Biochemist: The target is a bacterial HicB-like antitoxin of toxin-antitoxin system domain-containing protein.

Target sequence: MKGQKTIHSYSVFYETARGGGYVAYVPTLPGCHTQGETLEEAEKNIREAVELYLESMTLHNESIPQESKSFQSTIYIPTPLRTF

Starting minibinder: SFREYMAKVAQKIKDFMIRLTDILLEQPDISEERKKKIINVMNKIATVLIAMLFEGGYPQEVILSFADLFAEVFKGIPEGEETLKKLKEFLKNV

Structural biologist: All the structures and binding effects here come from computation, not measurement.

Biochemist: In the first round, is the binder carrying K37Y, V48H, F66N and E72M poorer than the starting design?

Structural biologist: Yes, it is predicted to be poorer. Originally, binder Lys37 forms a salt bridge with target Glu55, binder Val48 and Phe66 rest against target His33, and binder Glu72 hydrogen-bonds to target His60. The variant cannot be placed reliably, and no single mutation can take the blame.

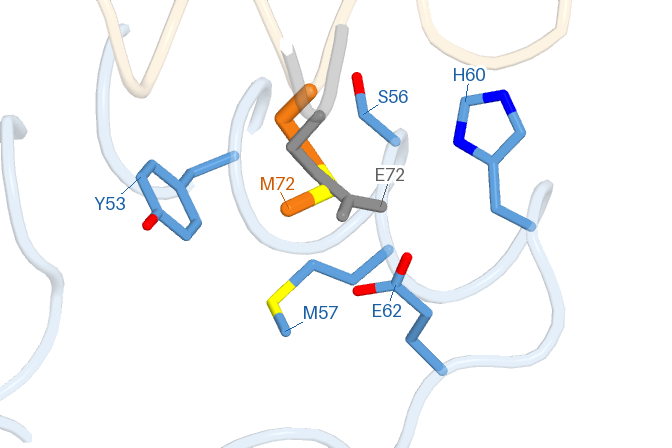
E72M is shown with the old side chain in gray, the new one in orange, and target Tyr53, Ser56, Met57, His60 and Glu62 in blue. Each close-up shows one of several predicted models, with close polar atoms joined by dashes; the discussion ignores those that don't recur across predictions.

Biochemist: Is E72N alone affinity-enhancing, affinity-reducing or neutral?

Structural biologist: Affinity-reducing, as modelled. Besides bonding to target His60, the original glutamate lies against target Tyr53 and Met57. Asparagine may be too short to do the same, though its contacts are uncertain.

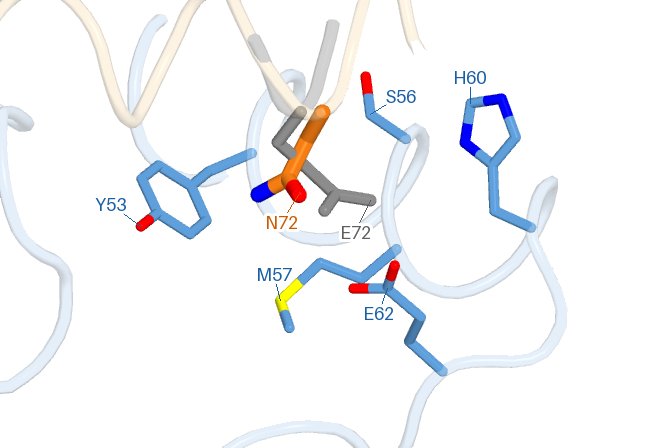
E72N is shown with target Tyr53, Ser56, Met57, His60 and Glu62.

Biochemist: Do K44R, V48N, L69A and E72L together make a better or a worse binder?

Structural biologist: A worse one is predicted, with no dependable bound structure. In the starting design, binder Lys44 engages target Asn45 and Glu48, and binder Leu69 covers target Gly31, Cys32 and Tyr53. Trimming that leucine and making binder Val48 polar could both cost hydrophobic packing, but neither effect is isolated.

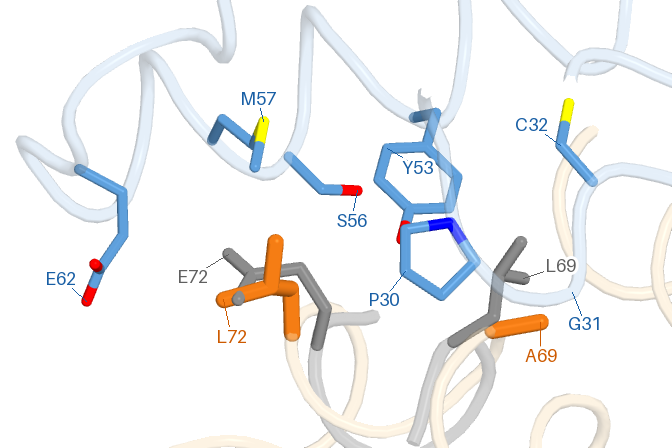
E72L and L69A appear with target residues including Gly31, Cys32, Tyr53 and Met57.

Biochemist: Is the E55R variant a poorer binder than the starting design?

Structural biologist: Yes, it is expected to be poorer. The binder's Glu55, on helix 2, forms a salt bridge with Arg18 in a target loop. Arginine would plausibly turn that attraction into repulsion, although how this variant sits is unresolved.

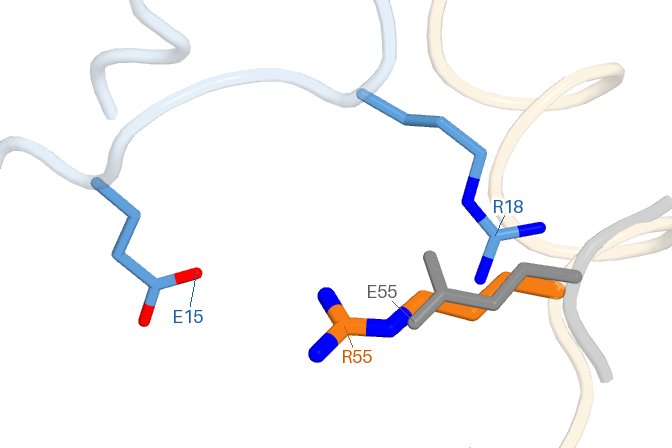
E55R is laid onto the earlier design's pose, beside target Glu15 and Arg18.

Biochemist: How would you classify the uncharged replacement, E55A?

Structural biologist: As affinity-reducing in the prediction, so the starting design is still the current lead. Again there is no trustworthy placement. Alanine cannot repel target Arg18, which suggests that simply losing the glutamate's interaction has a cost.

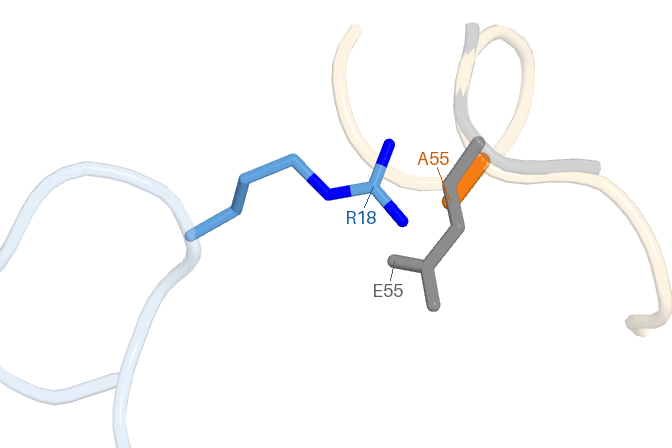
E55A is overlaid on the earlier design's pose, beside target Arg18.

Biochemist: Does V73F turn this into a better or a worse binder?

Structural biologist: A far better one by prediction, and it becomes the current lead. Binder Val73, on helix 3, touches only target Leu52, whereas phenylalanine also reaches Tyr53 and Ser56 on the same target helix. The larger ring probably fills space that valine leaves open. Nearby, binder Glu72 gains a hydrogen bond to the backbone of target Met57, while binder Lys37 loses its salt bridge.

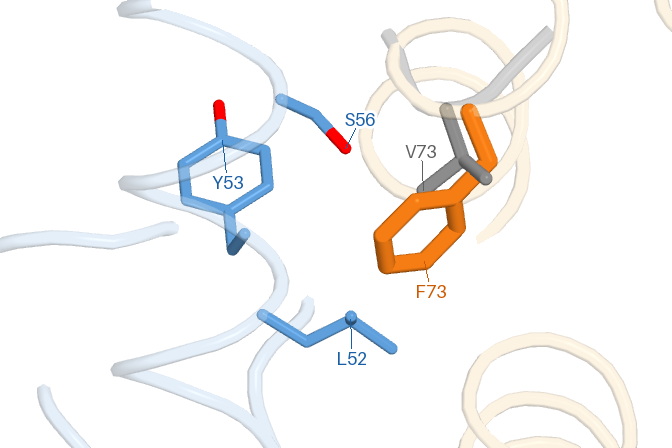
V73F is shown with target Leu52, Tyr53 and Ser56.

Biochemist: With Phe73 kept in the binder, is the L69F variant poorer than the current lead?

Structural biologist: No, it is predicted to bind far better, and it takes over as the current lead. Like the leucine before it, binder Phe69 meets target Gly31, Cys32 and Tyr53, where a loop lies beside a helix. A broad, flat ring may fit there more snugly, but the unchanged partners do not explain so large a gain.

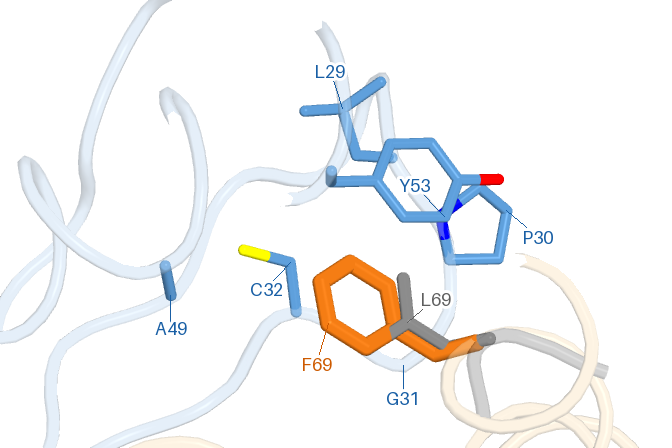
L69F is shown with target Leu29, Pro30, Gly31, Cys32, Ala49 and Tyr53.

Biochemist: With both phenylalanines carried forward, how does K37R classify?

Structural biologist: As about neutral for computed affinity, so it is not kept. Arginine preserves the lysine's contact with target Leu52 and adds a salt bridge to target Glu55. Charge pairs often yield little, because both partners must give up some contact with water, and that may apply here.

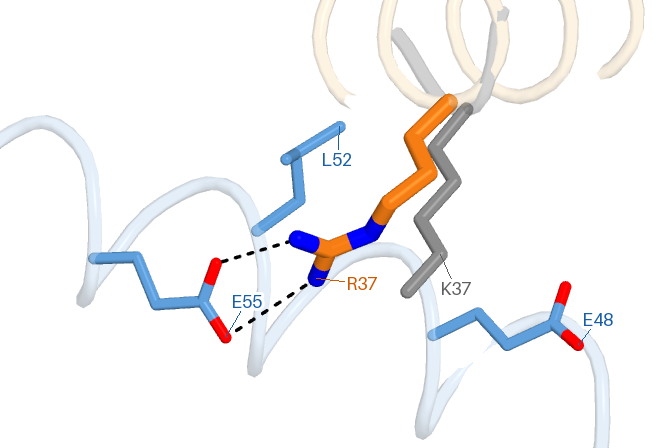
K37R is shown with target Glu48, Leu52 and Glu55.

Biochemist: Is the binder better or worse with K37R, V48E, E55G and F73V?

Structural biologist: Far worse, as modelled. Back at valine, binder position 73 only grazes the target helix. Binder Glu48 contacts target Val23 and His33 but gives up the valine's contacts with target Thr34 and Gln35. Binder Gly55 offers target Arg18 a backbone hydrogen bond in place of a salt bridge. Losing the ring probably matters, given the V73F round, though the other mutations may contribute.

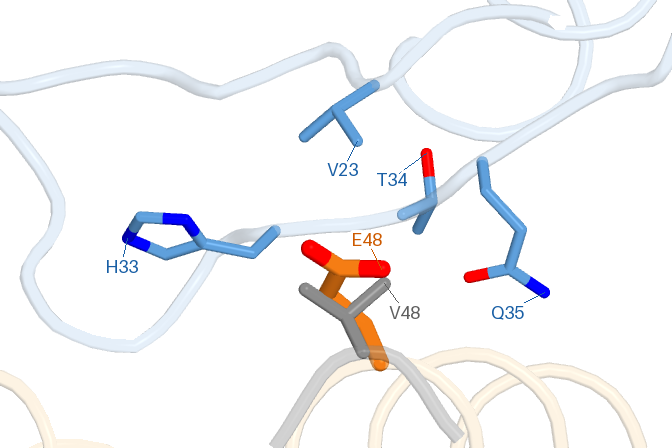
V48E is shown with target Val23, His33, Thr34 and Gln35.

Biochemist: Is the variant with K37L, V41N, F73Y and K75D poorer than the current lead?

Structural biologist: Yes, far poorer in the prediction, and its binding geometry is uncertain. In the current lead, binder Val41 sits against target Glu48, Ala49 and Leu52, and binder Lys75 pairs with target Glu62. Asparagine and tyrosine could bring polar groups into the packing around target Leu52, and aspartate could repel target Glu62. These possibilities cannot be separated.

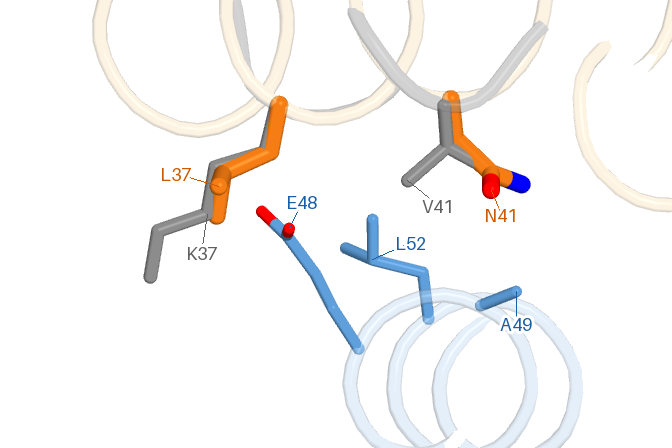
V41N and K37L are laid onto the earlier design's pose, with target Glu48, Ala49 and Leu52.

Biochemist: Does K75T alone enhance affinity, reduce it or leave it unchanged?

Structural biologist: It sharply reduces predicted affinity. Lys75, in a binder loop, touches target His60 and forms a salt bridge with target Glu62. Threonine keeps only the histidine contact. The lost bridge may contribute, or a short, branched side chain may suit this loop badly; the contacts do not settle it.

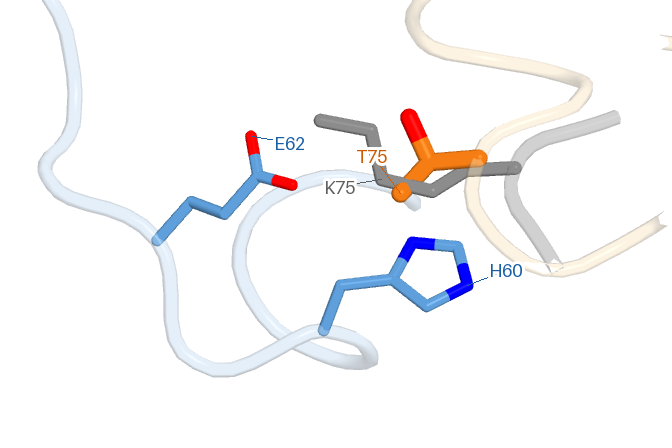
K75T is shown with target His60 and Glu62.

Biochemist: Would E72S make a better or a worse binder?

Structural biologist: A worse one is expected. Binder Glu72 lies along target Tyr53, Ser56 and Met57, hydrogen-bonding to the target's His60 and Met57 backbone. Serine retains the Tyr53 contact and bonds through its backbone to target Ser56, while binder Phe73 loses touch with both those residues. The glutamate's reach seems to help seat this part of helix 3, despite the like charge of target Glu62 nearby.

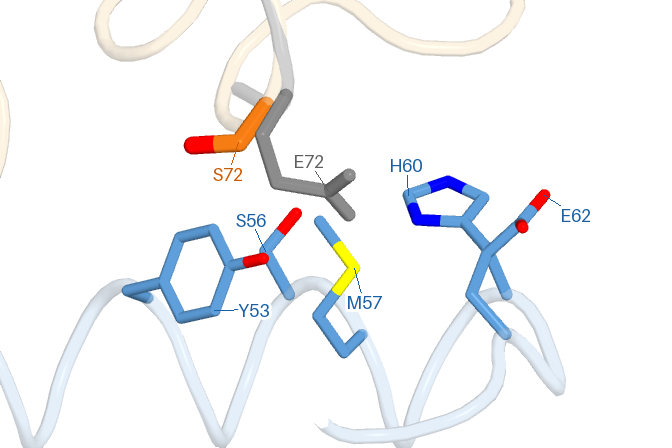
E72S is shown with target Tyr53, Ser56, Met57, His60 and Glu62.

Biochemist: Do K44R, F69W, E72D and K75L give a poorer binder than the current lead?

Structural biologist: Yes, a far poorer one by computation. Binder position 44 trades a hydrogen bond to target Asn45 for a salt bridge to target Glu48. The binder shifts, its Trp69, Asp72 and Leu75 find no lasting partners, and its Ser65 leaves target Pro30 and Gly31. Tryptophan may be too bulky or aspartate too short, but neither is tested alone.

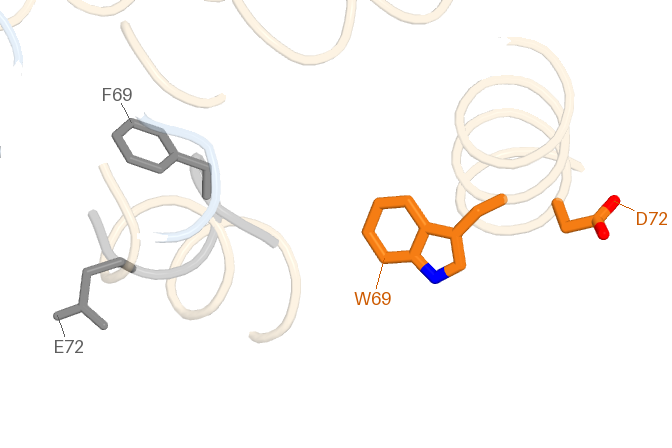
E72D and F69W are shown with the old binder laid onto the new pose and no target residue near enough to draw.

Biochemist: How would you classify F73A?

Structural biologist: As strongly affinity-reducing in the model. The ring spans target Leu52, Tyr53 and Ser56, whereas alanine just brushes Ser56. Binder Lys37 gains salt bridges to target Glu51 and Glu55, but these apparently cannot make up for the missing packing.

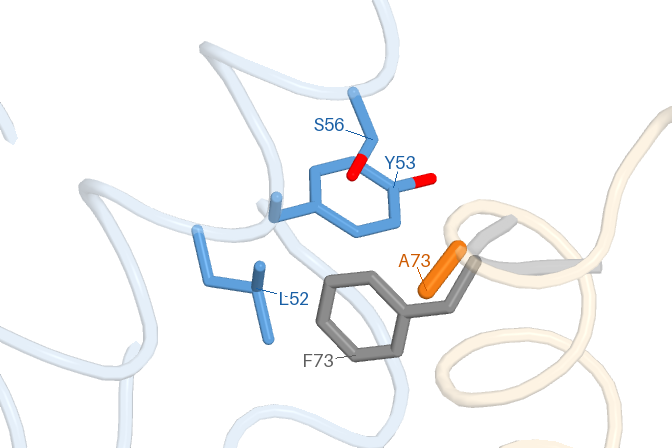
F73A is shown with target Leu52, Tyr53 and Ser56.

Biochemist: Do K37R, I45A, F54E and K75L make the binder better or worse?

Structural biologist: Better, according to the prediction, and all four enter the current lead. Binder Arg37 stays against target Leu52 and adds salt bridges to target Glu48 and Glu55. Binder position 45 only skims the target before and after, and position 54 has no stable contact either way. Binder Leu75 keeps target His60 but loses Glu62, so that bridge is dispensable in this setting. Elsewhere, binder Ile38 gains contact with target Leu52, and binder Val48 with target Val23. The credit belongs to the combination, especially as K37R alone is about neutral.

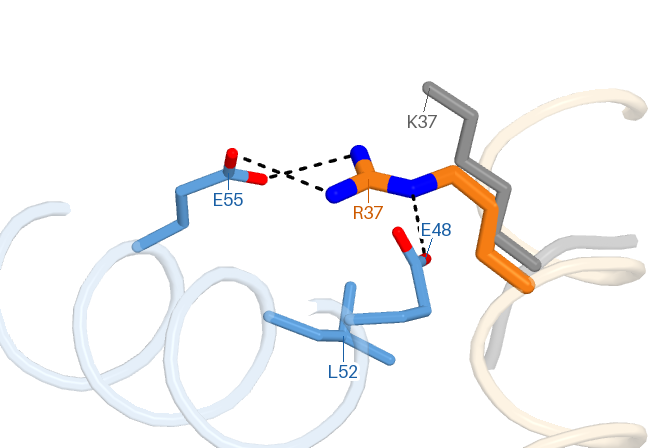
K37R is shown beside target Glu48, Leu52 and Glu55.

Biochemist: On that background, is a variant with M42A, K44N, E54K and L75K poorer?

Structural biologist: No, its predicted binding is about equivalent, and the current lead stays. Binder position 44 moves from target Asn45 to Thr34 and Gln35, hydrogen-bonding to the latter. Binder Lys75 restores the bridge to target Glu62, while binder positions 42 and 54 still have no consistent partners. The effects may be small or may cancel.

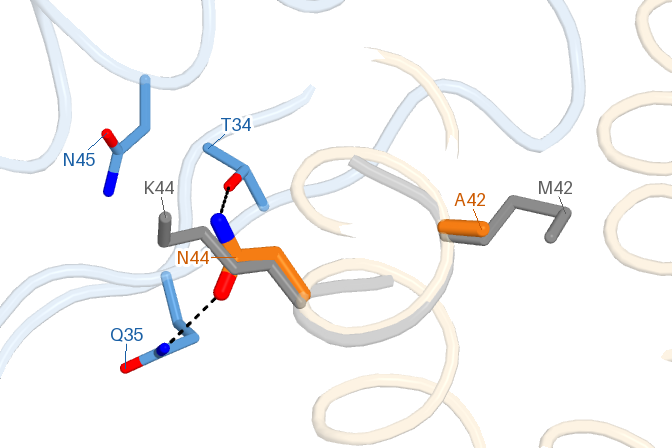
K44N and M42A are shown with target Thr34, Gln35 and Asn45.

Biochemist: How do R37Y, M52V, E72P and L75P classify together?

Structural biologist: As greatly reducing computed affinity, with no reliable bound arrangement. They remove the charge behind binder Arg37's salt bridges and the hydrogen-bonding side chain of binder Glu72. They also replace binder Leu75, which meets target His60, and binder Met52, which hardly reaches target His33. Proline could distort helix 3 as well, but its share is unknown.

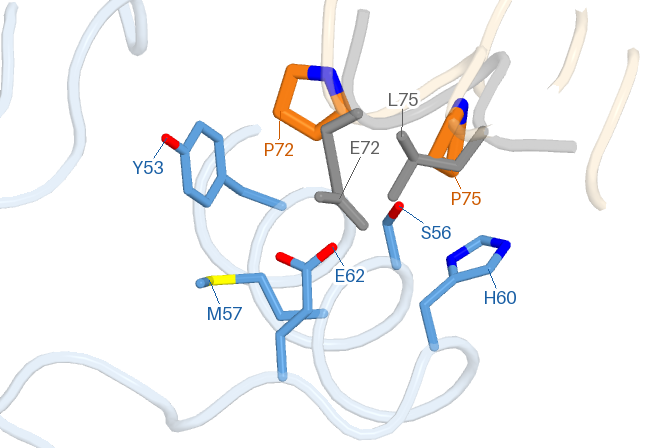
E72P and L75P are shown with target Tyr53, Ser56, Met57, His60 and Glu62.

Biochemist: Which design ranks best overall?

Structural biologist: The one carrying K37R, I45A, F54E, L69F, V73F and K75L. It has a confidently modelled interface and is predicted to bind far better than the start.

Its sequence: SFREYMAKVAQKIKDFMIRLTDILLEQPDISEERKKRIINVMNKAATVLIAMLEEGGYPQEVILSFADFFAEFFLGIPEGEETLKKLKEFLKNV

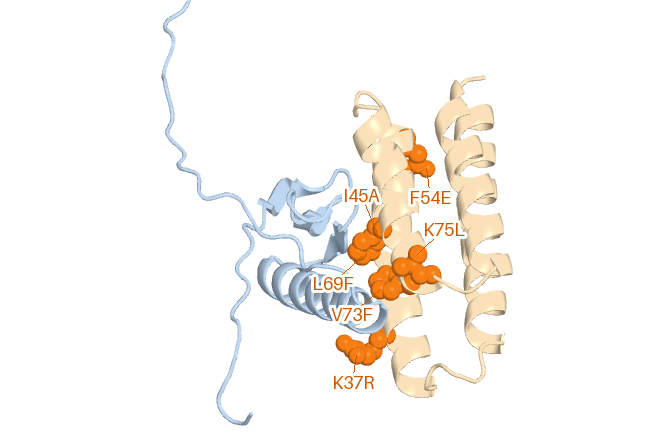
The whole final complex shows the target in pale blue and the binder in pale orange, with side chains that differ from the start as orange spheres.

Biochemist: What does this target want from a binder?

Structural biologist: Above all, the predictions favor phenylalanine at binder positions 69 and 73, both against target Tyr53, with the first also covering target Gly31 and Cys32 and the second target Leu52 and Ser56. Between them they favor binder Glu72, long enough to hydrogen-bond along the target helix from Ser56 to His60. Binder Ser65 and Phe66 extend the contact over target Pro30, Gly31 and His33.

On helix 2, the favored design keeps nonpolar Ile38 and Val41 against target Leu52, its Val48 against the target strands, and an acidic residue at position 55 near target Arg18. Its Arg34 and Arg37 face target glutamates, although an added salt bridge alone brings no clear predicted gain. Binder position 75 accommodates lysine or, in the best combination, leucine.

The predictions argue against small side chains at binder position 73, shortening Glu72, removing or reversing the charge at 55, and threonine at 75. Tryptophan at 69, polar residues at 41 or 48, and prolines at 72 and 75 also look risky, though they appear only alongside other mutations.